Designing a minibinder against SatD

The target is SatD from Methanobacteriaceae.

Target sequence: MYIVITGDLKSSKKIDNRSLSQDNLKKAIHEVNSNFNDYIVSDFRIIGGDGFQGMISTYNIIIDIYFSLFQTINHPFYLGIGSGPISTPLSNYVQEIDGKAFHLSSEALKTAKKKNRWVVLKSNLKNNDLIECVFNFTFDIMWSWTDRRKEIILFYRNHNEDTNAISKATHKYSIGTRSIYKTLETGKYSMLKYGEKVLENQLK

Starting binder sequence: DDDDEDEEELEQKEENAKMMLKIAKKLLKKFEKEKPKNEKEKKENKQPKKLLKWMIKVLKERLKEFEEEKKKRRKKK

Modelled complex:
């Protein structure tokens, strides 16, 4: 049982600076492969210009992978997530791997693009539709953040989400503690954390 | 600074919110109809239901904001 994540940049033909967009995509893929190496069965790689694909061993890190991609790609993208067996030997090159997980991921991505959804999940999980719904809601909130709000929330998330992270954020962004907490509240970050908790219980 | 948002992008965000609201309501109905077998299952269903109710509230508020923004843009034009 493996999980394939396939993604594509949204409205890529409307991108003003394609060179920067491609550099960001390359950097994002590199960071995911480095930071989540323990869970990666086949490295994430760029496919077809504006797309990417990779294979992981567990559902539990999907949200964290998404946050990593969100931080660095800096342009909206669709995801298709499929799970199942593979029919070929494992390889570090996703193009050399085939199986049900890959077919489901590709179908999921096509559906996400057609219906303009952030993500489609095709799995055998009992509550697949709930999990997909929570993913889509989470990602929709994240993409609604202003650039400033995104920077502050991501900093907080990446520095252990404690009072120490708050203190560091006040120095980095030259604003008071109250402003940091207001940013988290306006960005609905506690709701996202609750959603992650629901997902952890569903993805066991 | 969000006043310069493309009308096409606004419509896509509104359509996405409507779709998510419909899905969240359907899922909430499903969880409300289920009869848990024991106290463990009852407790496990509590978190998804609470989240879905919260999502529905947020999505309804967002759709009201989209309607208000559309009214503002028509009056400016």
């Amino acid at each position: 049982m493996y999980i394939v994540i396939t993604g594509d940049l949204k409205s890529s033909k409307k991108i003003d600076n394609r060179s920067l967009s491609q550099d960001n995509l390359k950097k994002a893929i590199h960071e995911v492969n480095s930071n989540f190496n323990d869970y990666i069965v086949s490295d994430f790689r760029i496919i077809g210009g504006d797309g990417f694909q990779g294979m992981i061993s567990t559902y539990n890190i999907i949200i964290d992978i998404y946050f990593s991609l969100f931080q660095t790609i800096n342009h909206p993208f669709y995801l298709g997530i499929g799970s199942g067996p593979i029919s070929t030997p494992l390889s570090n090159y996703v193009q050399e791997i085939d199986g049900k997980a890959f077919h489901l991921s590709s179908e999921a991505l096509k559906t996400a693009k057609k219906k303009n959804r952030w993500v489609v999940l095709k799995s055998n999980l009992k509550n697949n539709d709930l999990i997909e719904c929570v993913f889509n809601f989470t990602f929709d909130i994240m993409w609604s953040w202003t650039d400033r709000r995104k920077e502050i929330i991501l900093f907080y998330r990446n520095h252990n989400e404690d009072t120490n992270a708050i203190s560091k954020a006040t120095h980095k962004y030259s604003i008071g503690t109250r402003s940091i907490y207001k940013t988290l509240e306006t960005g609905k970050y506690s709701m996202l954390k609750y959603g992650e908790k629901v997902l952890e219980n569903q993805l066991k | 600074d969000d006043d310069d948002e493309d009308e096409e992008e606004l419509e896509q965000k509104e359509e996405n919110a409507k779709m998510m609201l419909k899905i969240a309501k359907k899922l909430l109905k499903k969880f409300e109809k289920e009869k848990p077998k024991n106290e463990k299952e009852k407790k496990e269903n509590k978190q998804p239901k609470k989240l879905l109710k919260w999502m529905i509230k947020v999505l309804k508020e967002r759709l009201k904001e989209f309607e208000e923004e559309k009214k503002k843009r028509r009056k400016k034009k």

Every structure and every effect on binding described here comes from computation, not experiment.

The first step, A24S/F31A/L51W/L52I, is predicted to weaken binding greatly. On the binder's second helix, L51 lies against target V134, Y194, G195 and V198. Tryptophan keeps these neighbors and reaches target F137, but may crowd the site. Alanine at binder position 31 also gives up contact with target L130, so the blame cannot be assigned. The starting design remains the incumbent.

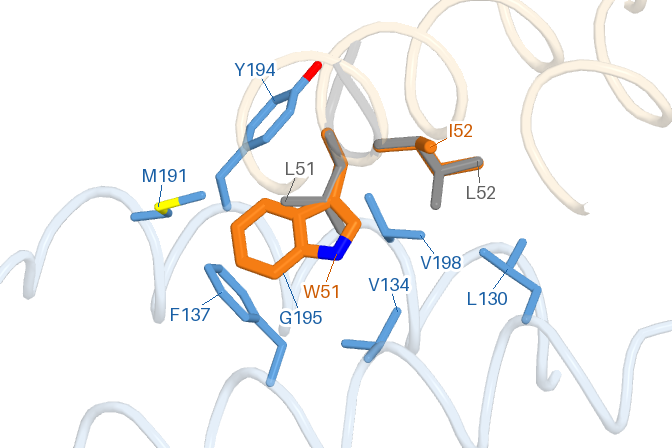
L51W/L52I near target L130, V134 and Y194, with old side chains gray, new ones orange and target residues blue. Dashes in these pictures mark polar contacts in a single prediction; the discussion ignores those that don't recur across predictions.

With M19K/M20L/E41D/E69L, predicted binding is essentially unchanged, and the incumbent stays. On the first helix, K19 loses methionine's contact with target R117, while L20 trades target D140 for C133 and retains N136. Binder positions 41 and 69 make no lasting contact.

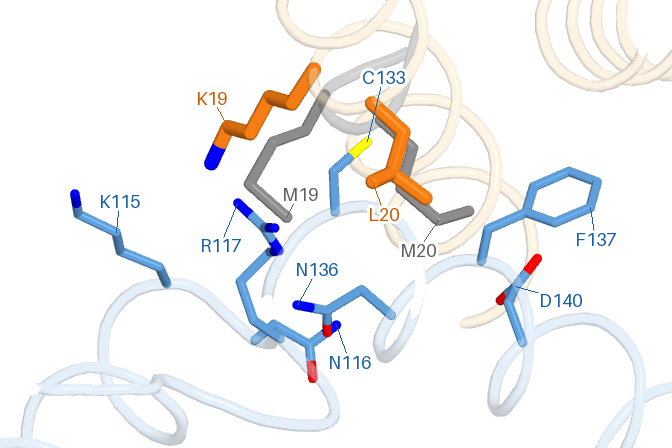
M20L and M19K with target R117, C133, N136 and D140.

Q47E/L51K is predicted to be severely damaging and is discarded. No reliable bound arrangement emerges, so contacts cannot be read. A plausible cause is the cost of burying a charged lysine in the largely nonpolar site that leucine fills.

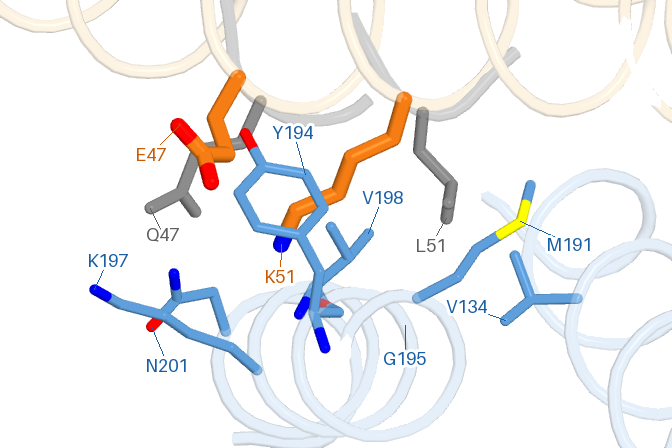
L51K/Q47E, laid onto the incumbent's pose, beside target V134, Y194, K197 and V198.

The next step, I23V/Q47E, is predicted to be harmless but brings no gain and is not kept. Valine still meets target C133. Glutamate preserves glutamine's contact with target Y194 and hydrogen bond to N201, and adds a salt bridge to K197. Its acceptance here points to L51K as the earlier liability.

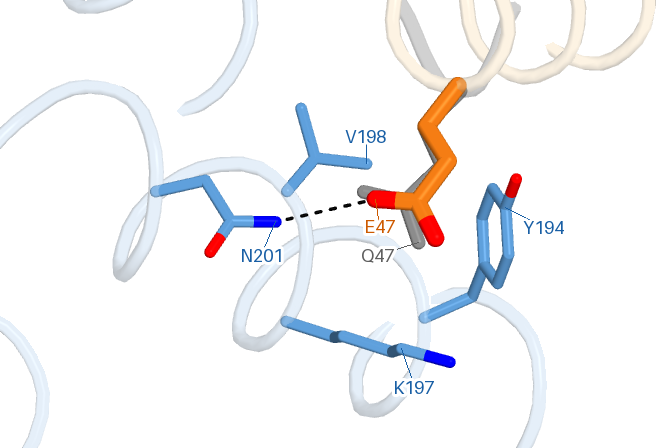
Q47E among target Y194, K197 and N201.

Q12R/M19Y/Q47E/K50H leaves predicted binding about level, and the starting design stands. Binder R12 settles against target N116, Y19 adds a hydrogen bond to target R117, and H50 takes over lysine's place on target Y194. The salt bridge to target K197 recurs. These exposed polar interactions may gain little over interactions with water.

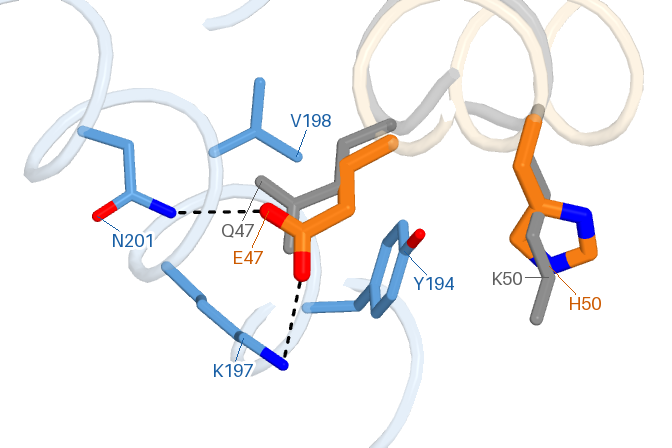
Q47E and K50H beside target Y194, K197 and N201.

Predicted binding is improved by N16L/M19Y, which becomes the incumbent. On the first helix, leucine exchanges asparagine's hydrogen bond to target D140 for contact with both R117 and D140, probably covering their nonpolar carbons. Tyrosine lies against target R117 and hydrogen-bonds to it. Since M19Y brought no gain in the previous combination, N16L or the pairing is the likelier source.

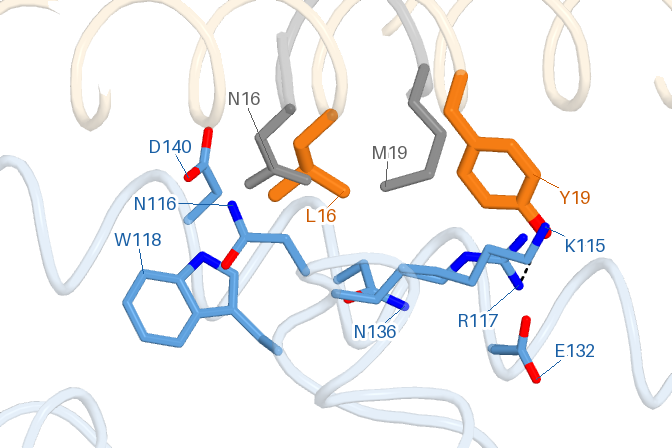
N16L/M19Y with target R117, N136 and D140.

Q12Y/L16D/M20Q/L52F is far inferior by the score and is rejected. Aspartate at binder position 16 puts a negative charge near target D140, and glutamine only grazes the surface around target N136 that M20 covered. Repulsion and lost packing probably combine, although the aromatic replacements, which keep their target neighbors N116 and L130, may also contribute.

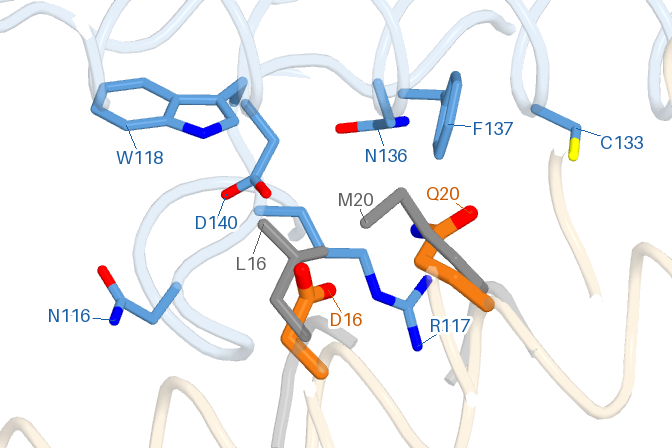
L16D and M20Q near target C133, N136, F137 and D140.

For Y19E/L51N, predicted binding is sharply reduced, and the incumbent is retained. The model cannot place this binder with confidence. Glutamate removes the ring that lay on target R117, but lysine was accepted there, so suspicion falls more on the short, polar asparagine in the nonpolar site of L51.

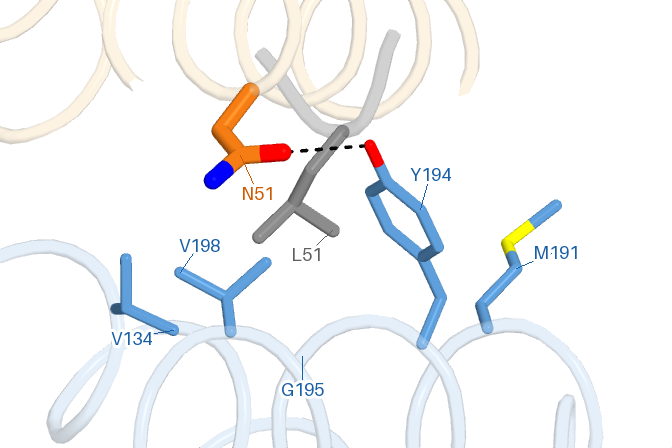
L51N with target V134, Y194, G195 and V198.

E5I/M20F/I23V/R62L is predicted to be harmful and is set aside. Two salt bridges disappear, from binder E5 to target K14 and from binder R62 to target D140. The rigid ring of F20 also misses target F137, which methionine reached. I23V was tolerated before, but the other effects cannot be separated.

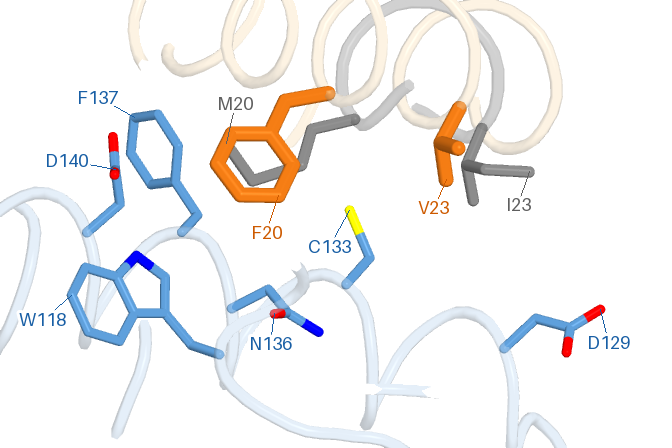
M20F/I23V near target C133, N136, F137 and D140.

Y19F/L27Y/L51Q/R62H is predicted to weaken binding and is also dropped. F19 loses the hydrogen bond to target R117, H62 loses the salt bridge to target D140, and Y27 extends to target N127. Q51 hydrogen-bonds to the backbone of target M191 but leaves V134, again suggesting that a polar group substitutes poorly for this leucine.

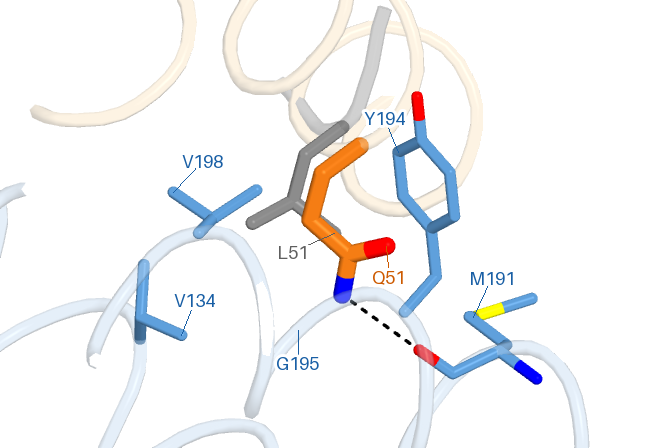
L51Q among target V134, M191, Y194 and V198.

K50H/R62D is predicted to be tolerated, without displacing the incumbent. Histidine stays on target Y194, while aspartate abandons the salt bridge to target D140 and finds no steady partner. That bridge thus appears dispensable, and its loss is unlikely by itself to explain the two preceding results.

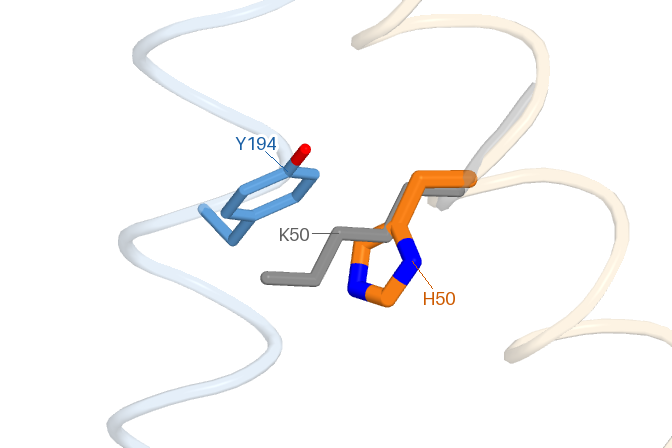
K50H beside target Y194.

With L27Y/E44D, predicted binding is again about unchanged, and neither replacement is kept. Tyrosine retains leucine's contacts with target D129 and L130 and adds N127, while binder position 44 loses only a glancing touch on target Q202. Position 27 seems to have room for a ring without profiting from it.

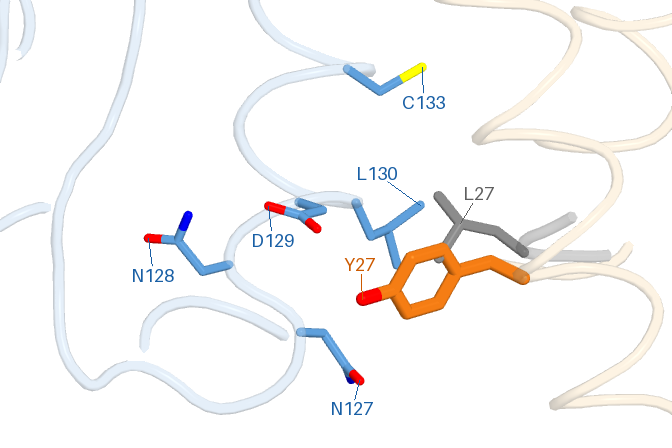
L27Y near target N127, D129 and L130.

The step M20L/E44T/P48I/K50F is predicted to strengthen binding and supplies the new incumbent. L20 covers target C133, N136 and F137, giving up methionine's contact with D140. On the second helix, I48 meets target L130 where proline touched V198, and F50 replaces lysine against target Y194. T44 makes only marginal contact, and binder Q47 loses its hydrogen bond to target N201.

Better nonpolar packing is a reasonable explanation, and removing a proline may also steady the helix. No single replacement can be credited, and M20L gave no gain in its earlier company.

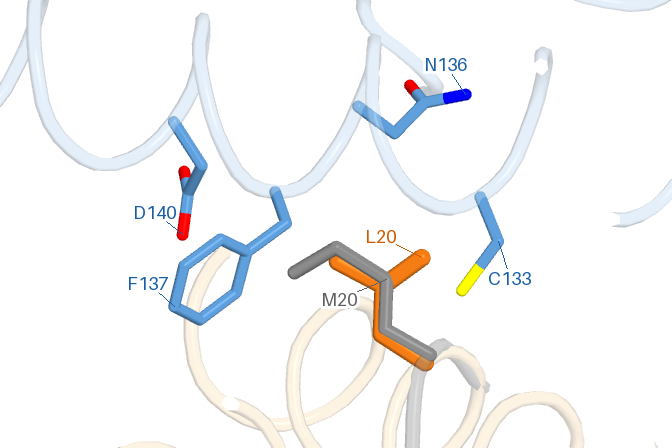
M20L among target C133, N136, F137 and D140.

Q12R/Q47E scores about level with this incumbent and is not adopted. R12 adds a backbone hydrogen bond to target N116, but E47 now only brushes target Y194 and K197. Once more, charges at these positions bring no evident benefit.

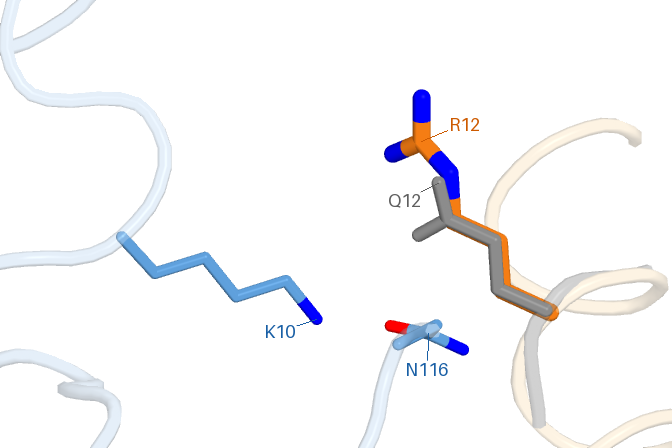
Q12R beside target K10 and N116.

E14I/V58T is predicted to be harmless, and the incumbent holds. Binder position 14 has no steady partner either way. Threonine, branched like valine and similar in size, keeps the contacts with target F137, K188 and M191.

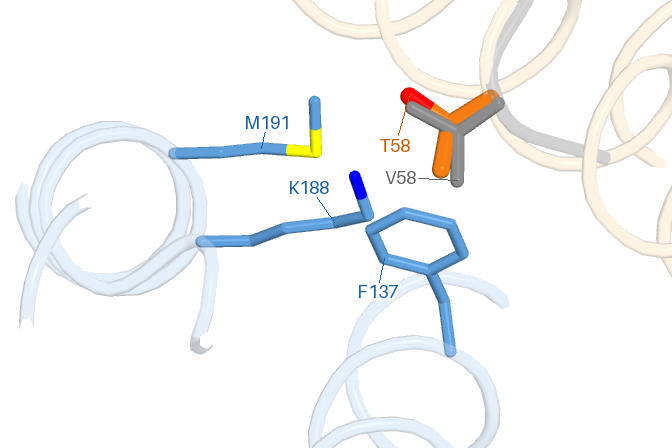
V58T with target F137, K188 and M191.

I23L/L27P/M55K/R62S is inferior by the score and is rejected. Binder M55 lay against target C133, V134, F137 and M191. Lysine keeps only F137 of these and forms a salt bridge to D140, probably a poor exchange. Proline at position 27 may also distort the first helix, where binder L16 and Y19 slip from target D140 and R117. L23 still meets target C133, while S62 has no lasting contact.

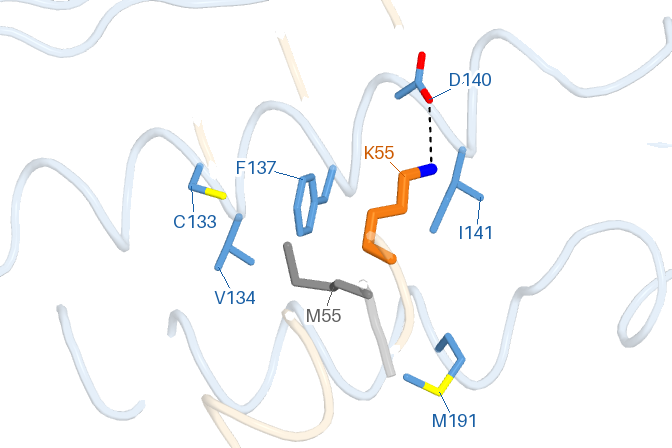
M55K among target C133, V134, F137, D140 and M191.

Q12R/V58T leaves predicted binding essentially unchanged and is not carried forward. Arginine again forms the backbone hydrogen bond to target N116, and threonine preserves valine's neighbors, consistent with both being neutral replacements.

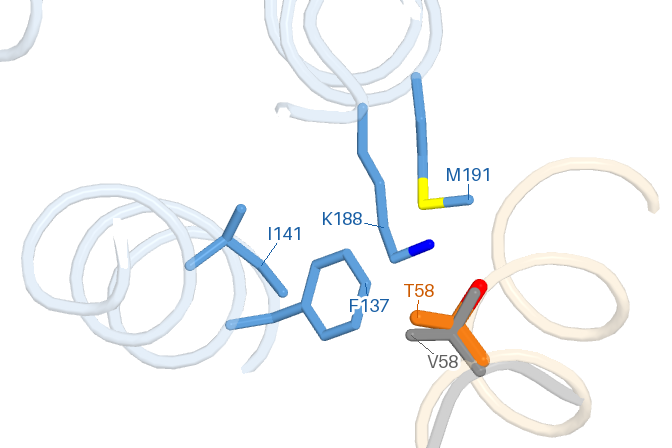
V58T beside target F137, K188 and M191.

The best design overall carries N16L/M19Y/M20L/E44T/P48I/K50F. It is superior to the start by the score, and its interface is predicted with confidence.

Final binder sequence: DDDDEDEEELEQKEELAKYLLKIAKKLLKKFEKEKPKNEKEKKTNKQIKFLLKWMIKVLKERLKEFEEEKKKRRKKK

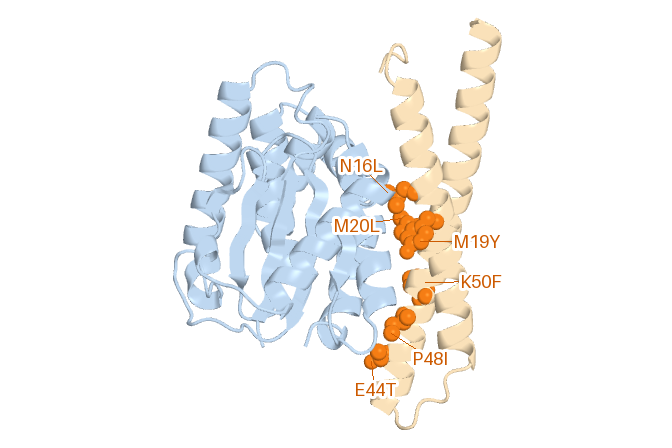
The final complex, with the target pale blue, the binder pale orange and side chains that differ from the start as orange spheres.

The predictions favor a binder whose two helices cover SatD's L130, C133, V134, F137, M191, Y194 and V198 with nonpolar side chains. Leucine at binder position 51 appears central, since every variant that replaces it fares worse, though always alongside other changes. Methionine at 55 lines the same surface, supported by L52, W54, L59 and a small branched residue at 58. Isoleucine at 48 and phenylalanine at 50 belong to a favored combination. On the first helix, the preference is for leucine at 16, with tyrosine at 19 against target R117, and for nonpolar residues at 20, 23, 27 and 31.

The predictions argue against charged or polar side chains at binder positions 51 and 55, tryptophan at 51, an acid at 16 beside target D140, glutamine at 20 and proline within the first helix. Added polar contacts from positions 12 and 47 bring no predicted gain, and the salt bridge from 62 seems optional. Well-fitted nonpolar contact appears to matter more to this target than additional charge pairs.